# Mutating a minibinder against RimM

## The starting design

The starting design is a 73-residue minibinder that lays two helices against the ribosome maturation factor RimM from Gammaproteobacteria. All structures and binding outcomes here are computed predictions, not measurements.

Target sequence: MTQNSQETVIGRITSVFGVKGWLKVFSYTDPKDGILNYRDWTLLLDGKRIPIRLEEGRRQGQGIVVRLKGIDDREVARTYCGAEIRVPTEQLPELPEGEFYWHQLEGLDVFTVEGECLGKVHHLLETGSNDVLVVHATAGSIDQRERLIPYLPDQVVQQVDLKGSRMVVDWDPEF

Starting binder sequence: GSERMMRDMERRRMEREGYMVQIQALQEQIRALRRRMAEEGDGEDAEDYAEELMRLRAARMMLQRALMRVILQ

Computed backbone of the complex, before any changes:
């Protein structure tokens, strides 16, 4: 049966570092070295899932370098480059009330405050000022338009109901 | 340099907030108008309420367009 819990990508292995099996990672956590607080990783590489344990890690310049259990050689380490680093989503810290991770927002049904269905959140765009919801129409939506809706809590986004899988926005759909 | 970039970012933030304040004011007016329309139904003023609603929504859409231009720069 499909699990309710999901995995969240917290980084990616980018390259080897040195000759003793260390690896450079690109961290998606904030702060960046927060990725090192997760010791049991699942690597996703070429469609294969590889459970692995972080043994050591540190900042190195502006980046992060890690040593993984059982990887002591550069050529072996090289085979892991490109892997996504994943952890179960429930291990992520809870966010303050009213804040959500992008993965939590993806797939929510979007309604206006007047009850008009605009579709589902397909993904988010990062901009220089604010995240933007990209909402794709569904069979139940009022039309087939794609909409870009700014993610501005309390101003535009009025409600996020993760249990009900819905979001309510105060936004004129004709724009 | 760095000082110019910080001033530009602050200007864009202030523009965004300015548009949002105006959008929120229009949203409050639209909500109040819709409550009045629901309470009065098809009374003598129904056409006047509908015309005002169209005007308020058009103003809001113009501000939404301006807001998105700033956000998507």
């Amino acid at each position: 049966m499909t699990q309710n819990s999901q995995e969240t990508v917290i980084g990616r292995i980018t390259s080897v570092f040195g000759v003793k099996g260390w690896l450079k990672v690109f961290s998606y956590t904030d702060p960046k070295d927060g990725i090192l607080n997760y010791r049991d990783w699942t690597l996703l590489l070429d469609g294969k899932r590889i459970p692995i344990r972080l043994e050591e890690g540190r900042r190195q310049g502006q980046g992060i370098v890690v040593r993984l259990k059982g990887i002591d050689d550069r050529e072996v380490a090289r085979t892991y480059c490109g892997a996504e680093i994943r952890v179960p989503t429930e291990q992520l810290p809870e966010l303050p009330e009213g804040e959500f991770y992008w993965h939590q927002l993806e797939g929510l049904d979007v309604f206006t405050v007047e009850g008009e269905c605009l579709g589902k959140v397909h993904h988010l765009l990062e901009t220089g000022s604010n995240d933007v919801l990209v909402v794709h129409a569904t069979a139940g939506s009022i039309d087939q338009r794609e909409r870009l809706i700014p993610y501005l809590p309390d101003q535009v986004v009025q409600q996020v109901d993760l249990k009900g899988s819905r979001m309510v926005v105060d936004w004129d759909p004709e724009f | 340099g760095s000082e110019r970039m910080m001033r530009d970012m602050e200007r864009r933030r202030m523009e965004r907030e300015g548009y949002m304040v105006q959008i929120q004011a229009l949203q409050e007016q639209i909500r109040a108008l819709r409550r009045r329309m629901a309470e009065e139904g098809d009374g003598e003023d129904a056409e006047d309420y509908a015309e005002e609603l169209m005007r308020l929504r058009a103003a809001r859409m113009m501000l939404q367009r301006a807001l998105m231009r700033v956000i998507l720069q």

On binder helix 1, Met20 and Gln24 rest against the target loop around Gln155, while Arg31 and Arg34 form salt bridges with the target's Asp170 and Glu114, respectively. On helix 2, Arg57 pairs with the target's Asp172, and Arg60 with both aspartates. Further along, binder Met68 lies in a hydrophobic target patch formed by Val132, Leu148, Pro150, Trp171 and Phe175.

Each variant is made from, and compared with, the best design so far, called the incumbent.

## Arg16 to Gln and Gln64 to Lys

Introducing Arg16 to Gln and Gln64 to Lys lowers predicted affinity, so the incumbent stays. Binder Arg16 only grazes target Asn130, but Gln64 lies against the target's Trp171, Asp172 and Phe175 and hydrogen-bonds to the Asp172 backbone. Lysine may be a poor substitute for that amide, although the variant has no reliable placement and neither mutation is tested alone.

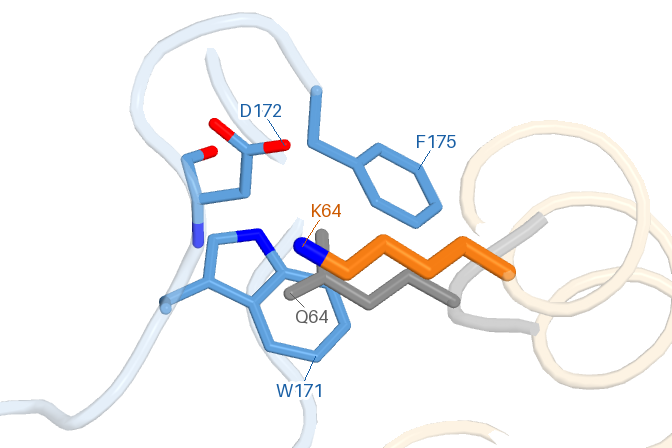
Gln64 to Lys, with the old side chain gray, the new one orange, and target Trp171, Asp172 and Phe175 blue. In every panel, a dashed line is a polar contact in that particular model; a bond that most other predictions lack is treated as absent in the text.

## Gln24 to Tyr

The computed effect of Gln24 to Tyr on binding is unfavorable, and the mutation is dropped. The glutamine sits against target Gln155, whereas the tyrosine's position is uncertain. An aromatic ring may be too bulky beside this loop.

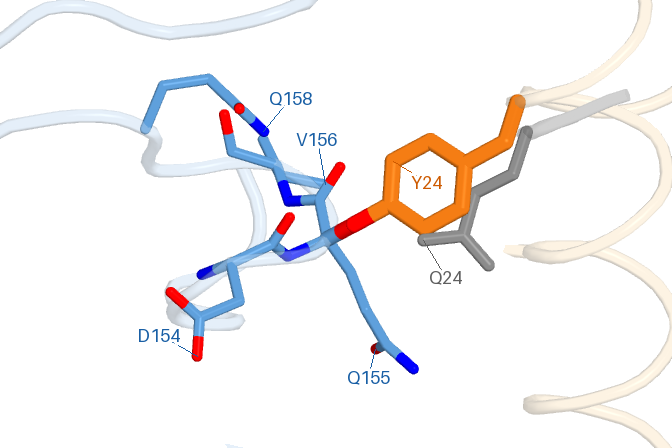
Gln24 to Tyr beside target Asp154, Gln155, Val156 and Gln158.

## Arg34 to Lys and Leu72 to Ala

In the variant with Arg34 to Lys and Leu72 to Ala, the modelled interaction weakens, and neither is kept. Binder Arg34 both touches and pairs with target Glu114, while Leu72 skims the hydrophobic patch. The new contacts are unresolved. Lysine keeps the charge, so its shorter reach, the loss of leucine, or both could be responsible.

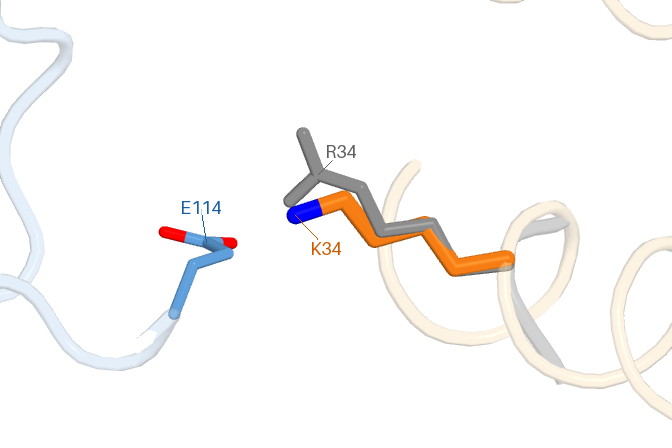
Arg34 to Lys near target Glu114, with the variant overlaid on the incumbent's pose.

## Arg57 to Leu, Arg65 to Glu and Leu67 to His

With Arg57 to Leu, Arg65 to Glu and Leu67 to His, the binder's predicted hold loosens, and the incumbent stands. The original residues meet target Asp172, Phe175 and Trp171, respectively; their replacements cannot be placed with confidence. Any of the three could hurt, by removing a salt bridge, adding negative charge near an acidic surface, or making a hydrophobic contact polar.

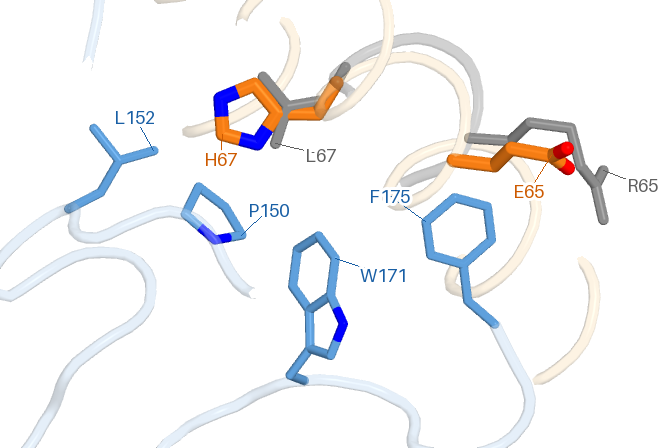
Arg65 to Glu and Leu67 to His, overlaid on the incumbent's pose, near target Pro150, Leu152, Trp171 and Phe175.

## Gln27 to Asn and Arg57 to Lys

Changing Gln27 to Asn and Arg57 to Lys leaves the computed hold about the same, so the incumbent remains. Asn27 still hydrogen-bonds to target Asp170, but Lys57 only brushes target Asp172, where arginine made a salt bridge. Binder Met61 and Met68 also shed some packing. That bridge appears dispensable, at least in this combination.

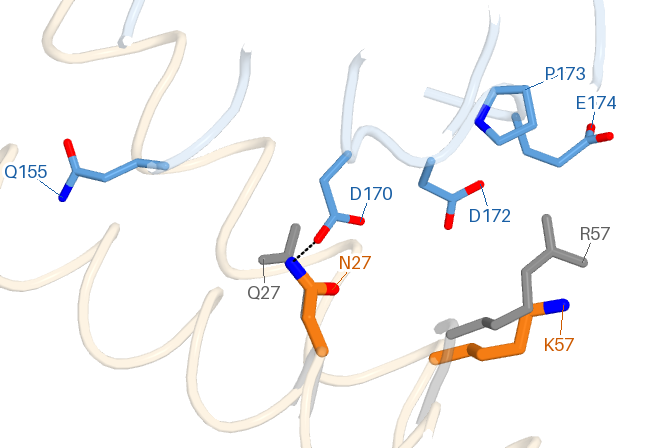
Gln27 to Asn and Arg57 to Lys near target Gln155, Asp170 and Asp172.

## Arg60 to Tyr, Arg65 to Val and Met68 to Phe

Combining Arg60 to Tyr, Arg65 to Val and Met68 to Phe weakens predicted binding, and all are discarded. No dependable arrangement emerges. Tyrosine cannot reproduce arginine's salt bridges to target Asp170 and Asp172, valine may fall short of target Phe175, and rigid phenylalanine may fit the hydrophobic patch less well than flexible methionine.

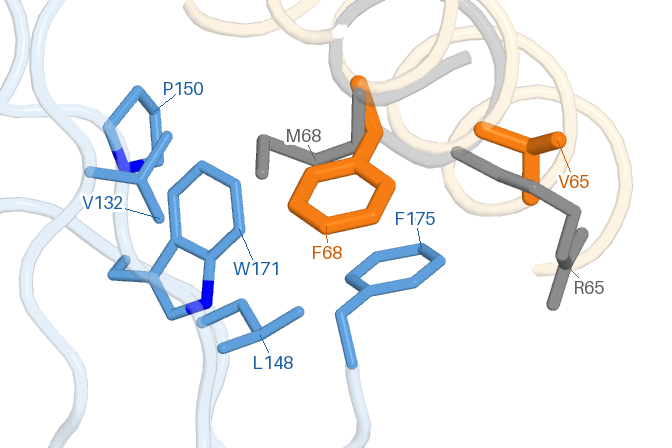
Met68 to Phe and Arg65 to Val with target Val132, Leu148, Pro150, Trp171 and Phe175.

## Met61 to Arg

Introducing Met61 to Arg on helix 2 leaves predicted affinity essentially unchanged, and it is not adopted. Arginine retains the packing against target Asp172 and Glu174 and adds a salt bridge to Asp172. Elsewhere, the backbone of binder Ile71 gains a hydrogen bond to target Thr127, while binder Gln64 loses its bond to the Asp172 backbone. These changes may offset one another.

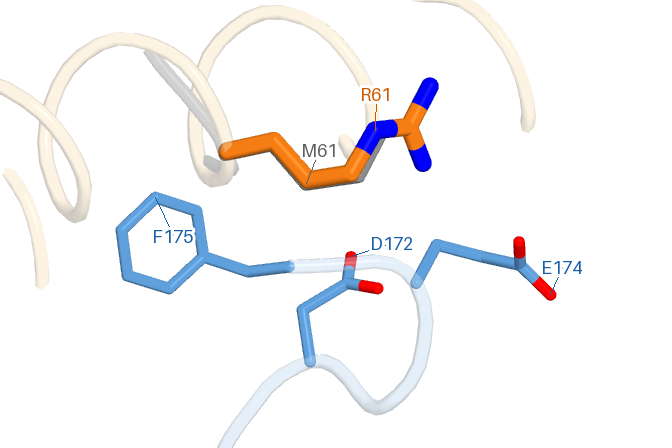
Met61 to Arg beside target Asp172, Glu174 and Phe175.

## Leu67 to Phe

Leu67 to Phe has an unfavorable effect on modelled binding, so leucine stays. Leucine rests on target Trp171, while phenylalanine finds no well-defined position. Since both are hydrophobic, size or shape probably matters here.

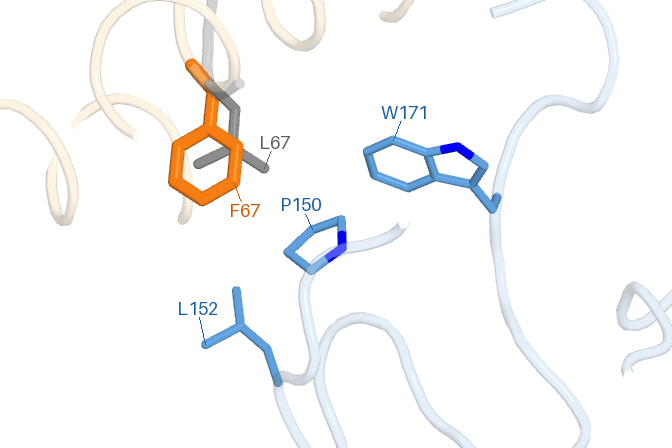
Leu67 to Phe near target Pro150, Leu152 and Trp171.

## Arg31 to Asn and Arg65 to Phe

In the variant with Arg31 to Asn and Arg65 to Phe, the predicted interaction is weaker, and the pair is set aside. Neutral asparagine cannot keep the salt bridge to target Asp170. Phenylalanine could in principle take over arginine's contact with target Phe175, but the geometry is too uncertain to tell. Losing positive charge against an acidic surface is a plausible cause.

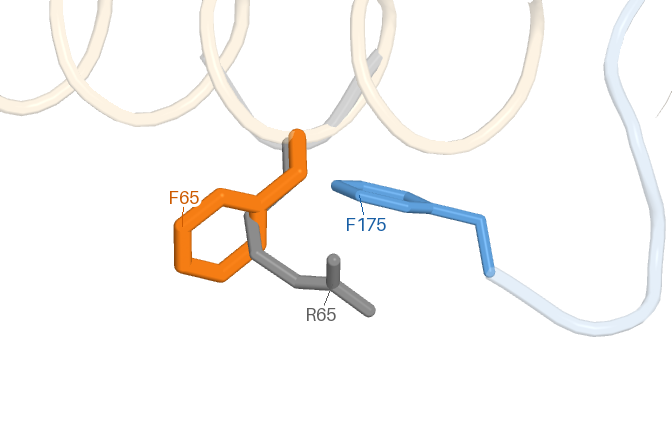
Arg65 to Phe beside target Phe175.

## Met61 to Ile

With Met61 to Ile, the predicted hold tightens, and this variant becomes the incumbent. Methionine touches target Asp172 and Glu174; isoleucine touches Asp172 and Phe175. A compact, branched side chain may settle against this loop with less loss of flexibility.

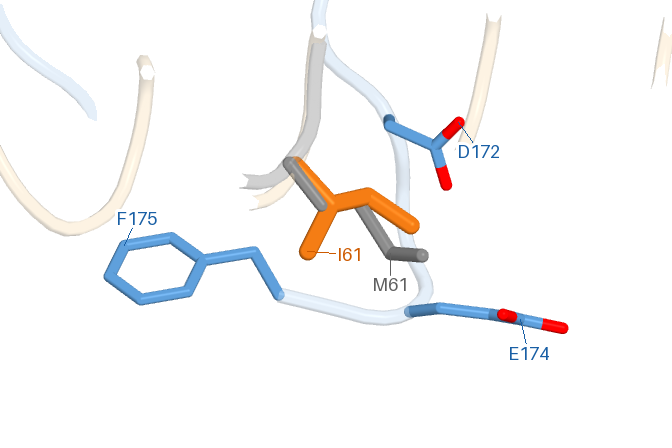
Met61 to Ile beside target Asp172, Glu174 and Phe175.

## Arg16 to Glu and Val21 to Ala

Changing Arg16 to Glu and Val21 to Ala on helix 1 makes the computed hold tighter, and both carry forward. Where arginine hardly reaches target Asn130, glutamate hydrogen-bonds to both Ser129 and Asn130. Binder position 21 has no persistent target contact before or after. A carboxylate suits those hydrogen-bond donors, though the two mutations' contributions cannot be separated.

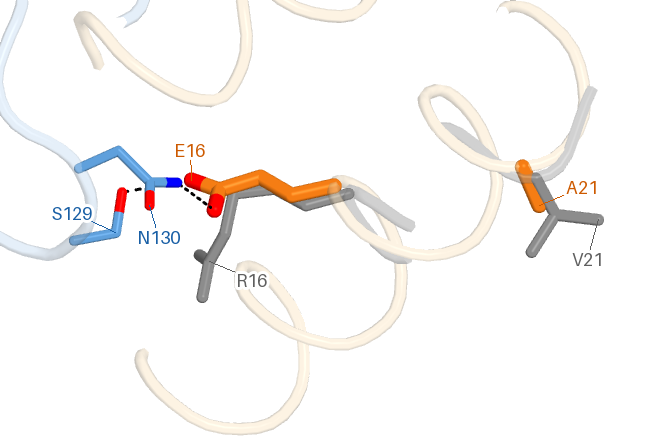
Arg16 to Glu and Val21 to Ala, with target Ser129 and Asn130.

## Arg12 to Tyr and Ile71 to Arg

Pairing Arg12 to Tyr with Ile71 to Arg greatly weakens predicted binding, and the incumbent stays. Binder Arg12 has only a glancing contact with target Gly128, and Ile71 now rests on target Thr127. Neither replacement is reliably located. One possibility is that a long, charged residue fits badly at the edge of the hydrophobic patch.

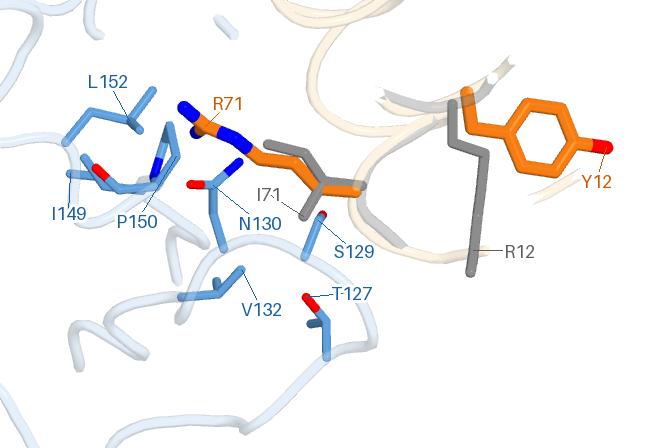
Ile71 to Arg and Arg12 to Tyr, overlaid on the incumbent's pose, near target Thr127, Asn130, Val132 and Pro150.

## Arg60 to Tyr

Introducing Arg60 to Tyr alone decreases modelled affinity, so arginine is retained. Tyrosine hydrogen-bonds to target Asp170 and still touches Asp172, but both salt bridges disappear. Binder Met20, Gln24 and Leu67 also lose interactions with target Val156, Gln155 and Trp171, respectively. Neutral hydrogen bonds apparently do not replace the charge pairing.

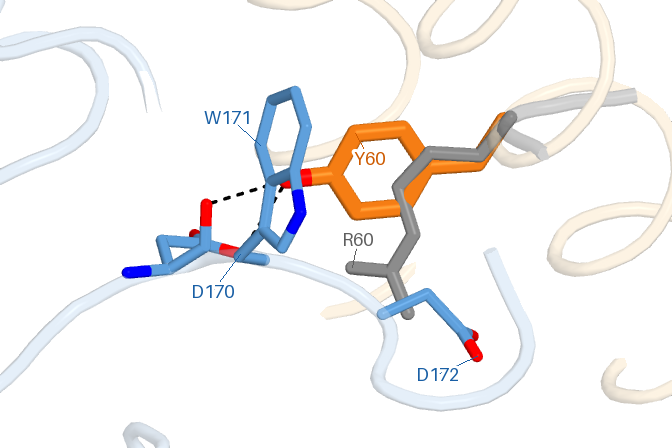
Arg60 to Tyr beside target Asp170, Trp171 and Asp172.

## Gln27 to Ile and Met68 to Ala

The predicted effect of Gln27 to Ile with Met68 to Ala is strongly unfavorable, and both are rejected. The variant's placement is unclear. Isoleucine's side chain cannot make glutamine's hydrogen bonds to the target backbone at Gln155 and Asp170, and alanine is probably too small to cover the patch that methionine spans.

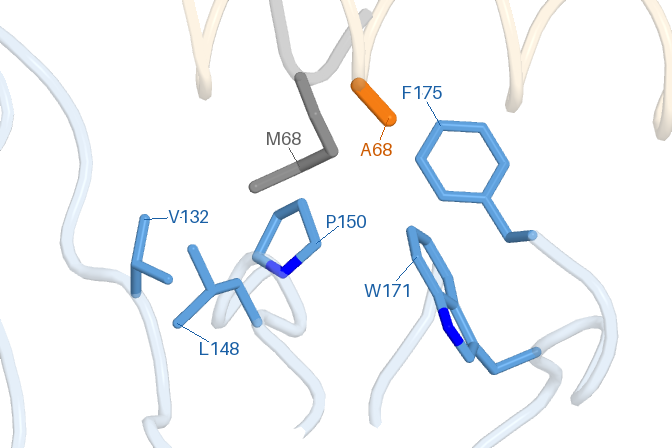
Met68 to Ala with target Val132, Leu148, Pro150, Trp171 and Phe175.

## Ile61 to Met

In the Ile61 to Met variant, the computed interaction weakens, so isoleucine stays. In this incumbent, isoleucine touches only target Asp172, while methionine also reaches Glu174 and Phe175. The contacts do not explain the result, but it agrees with the earlier preference for isoleucine.

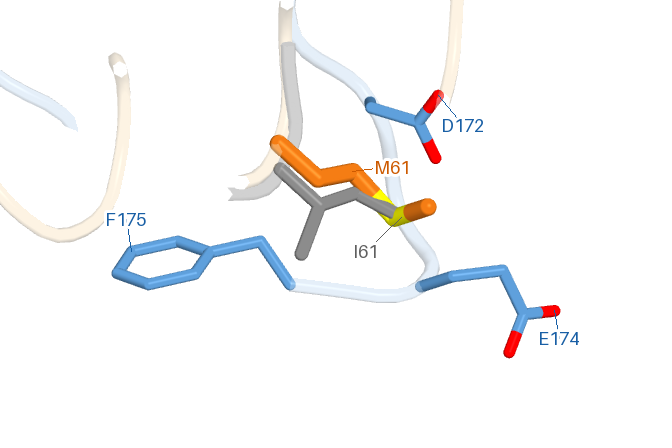
Ile61 to Met beside target Asp172, Glu174 and Phe175.

## Gln27 to Ala, Glu28 to Arg and Ala66 to Leu

With Gln27 to Ala, Glu28 to Arg and Ala66 to Leu, the predicted hold tightens, giving a new incumbent. Ala27 gives up the hydrogen bonds to the target backbone and scarcely meets Asp170. Binder positions 28 and 66 make no lasting target contact in either form, while Ile61 gains packing against target Glu174. These contacts offer little explanation; helix stabilization or a more positive binder charge might contribute.

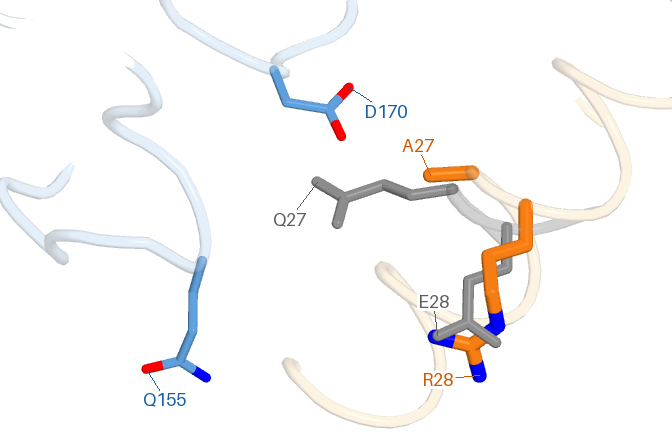
Gln27 to Ala and Glu28 to Arg, with target Gln155 and Asp170.

## The final design

This last incumbent is the best overall and is predicted to bind far better than the start, with a confidently modelled interface. It carries Arg16 to Glu, Val21 to Ala, Gln27 to Ala, Glu28 to Arg, Met61 to Ile and Ala66 to Leu.

Final binder sequence: GSERMMRDMERRRMEEEGYMAQIQALARQIRALRRRMAEEGDGEDAEDYAEELMRLRAARIMLQRLLMRVILQ

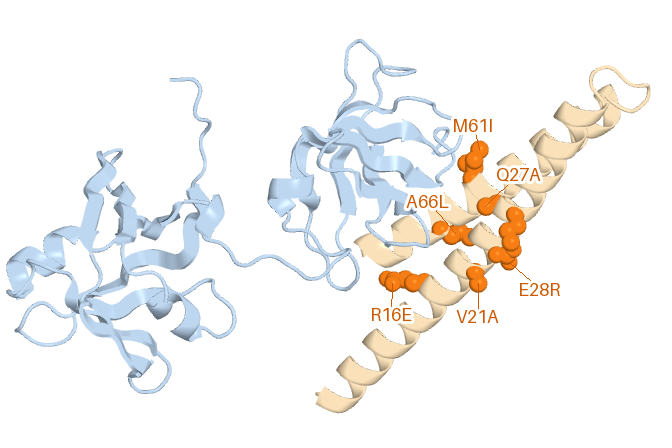
The final complex, with the target pale blue, the binder pale orange, and side chains that differ from the start as orange spheres.

## What RimM wants from a binder

The predictions favor positive charge facing the target's acidic residues: binder Arg31 and Arg60 at Asp170, Arg34 at Glu114, and Arg57, where lysine may also serve, at Asp172. Over the target's hydrophobic patch, they favor nonaromatic, nonpolar side chains, namely binder Leu67, Met68 and Ile71. Nearby, binder Gln64 bonds to the target backbone and Arg65 lies against target Phe175. Isoleucine is preferred at binder position 61. On helix 1, the favored design keeps Met20 and Gln24 against target Gln155 and offers Glu16 as a hydrogen-bond acceptor to target Ser129 and Asn130.

Single mutations argue against tyrosine at binder positions 24 and 60 and phenylalanine at 67. With less certainty, because they come with other mutations, alanine at 68 and arginine at 71 are also best avoided. Extra contacts alone do not ensure tighter predicted binding, as position 61 shows.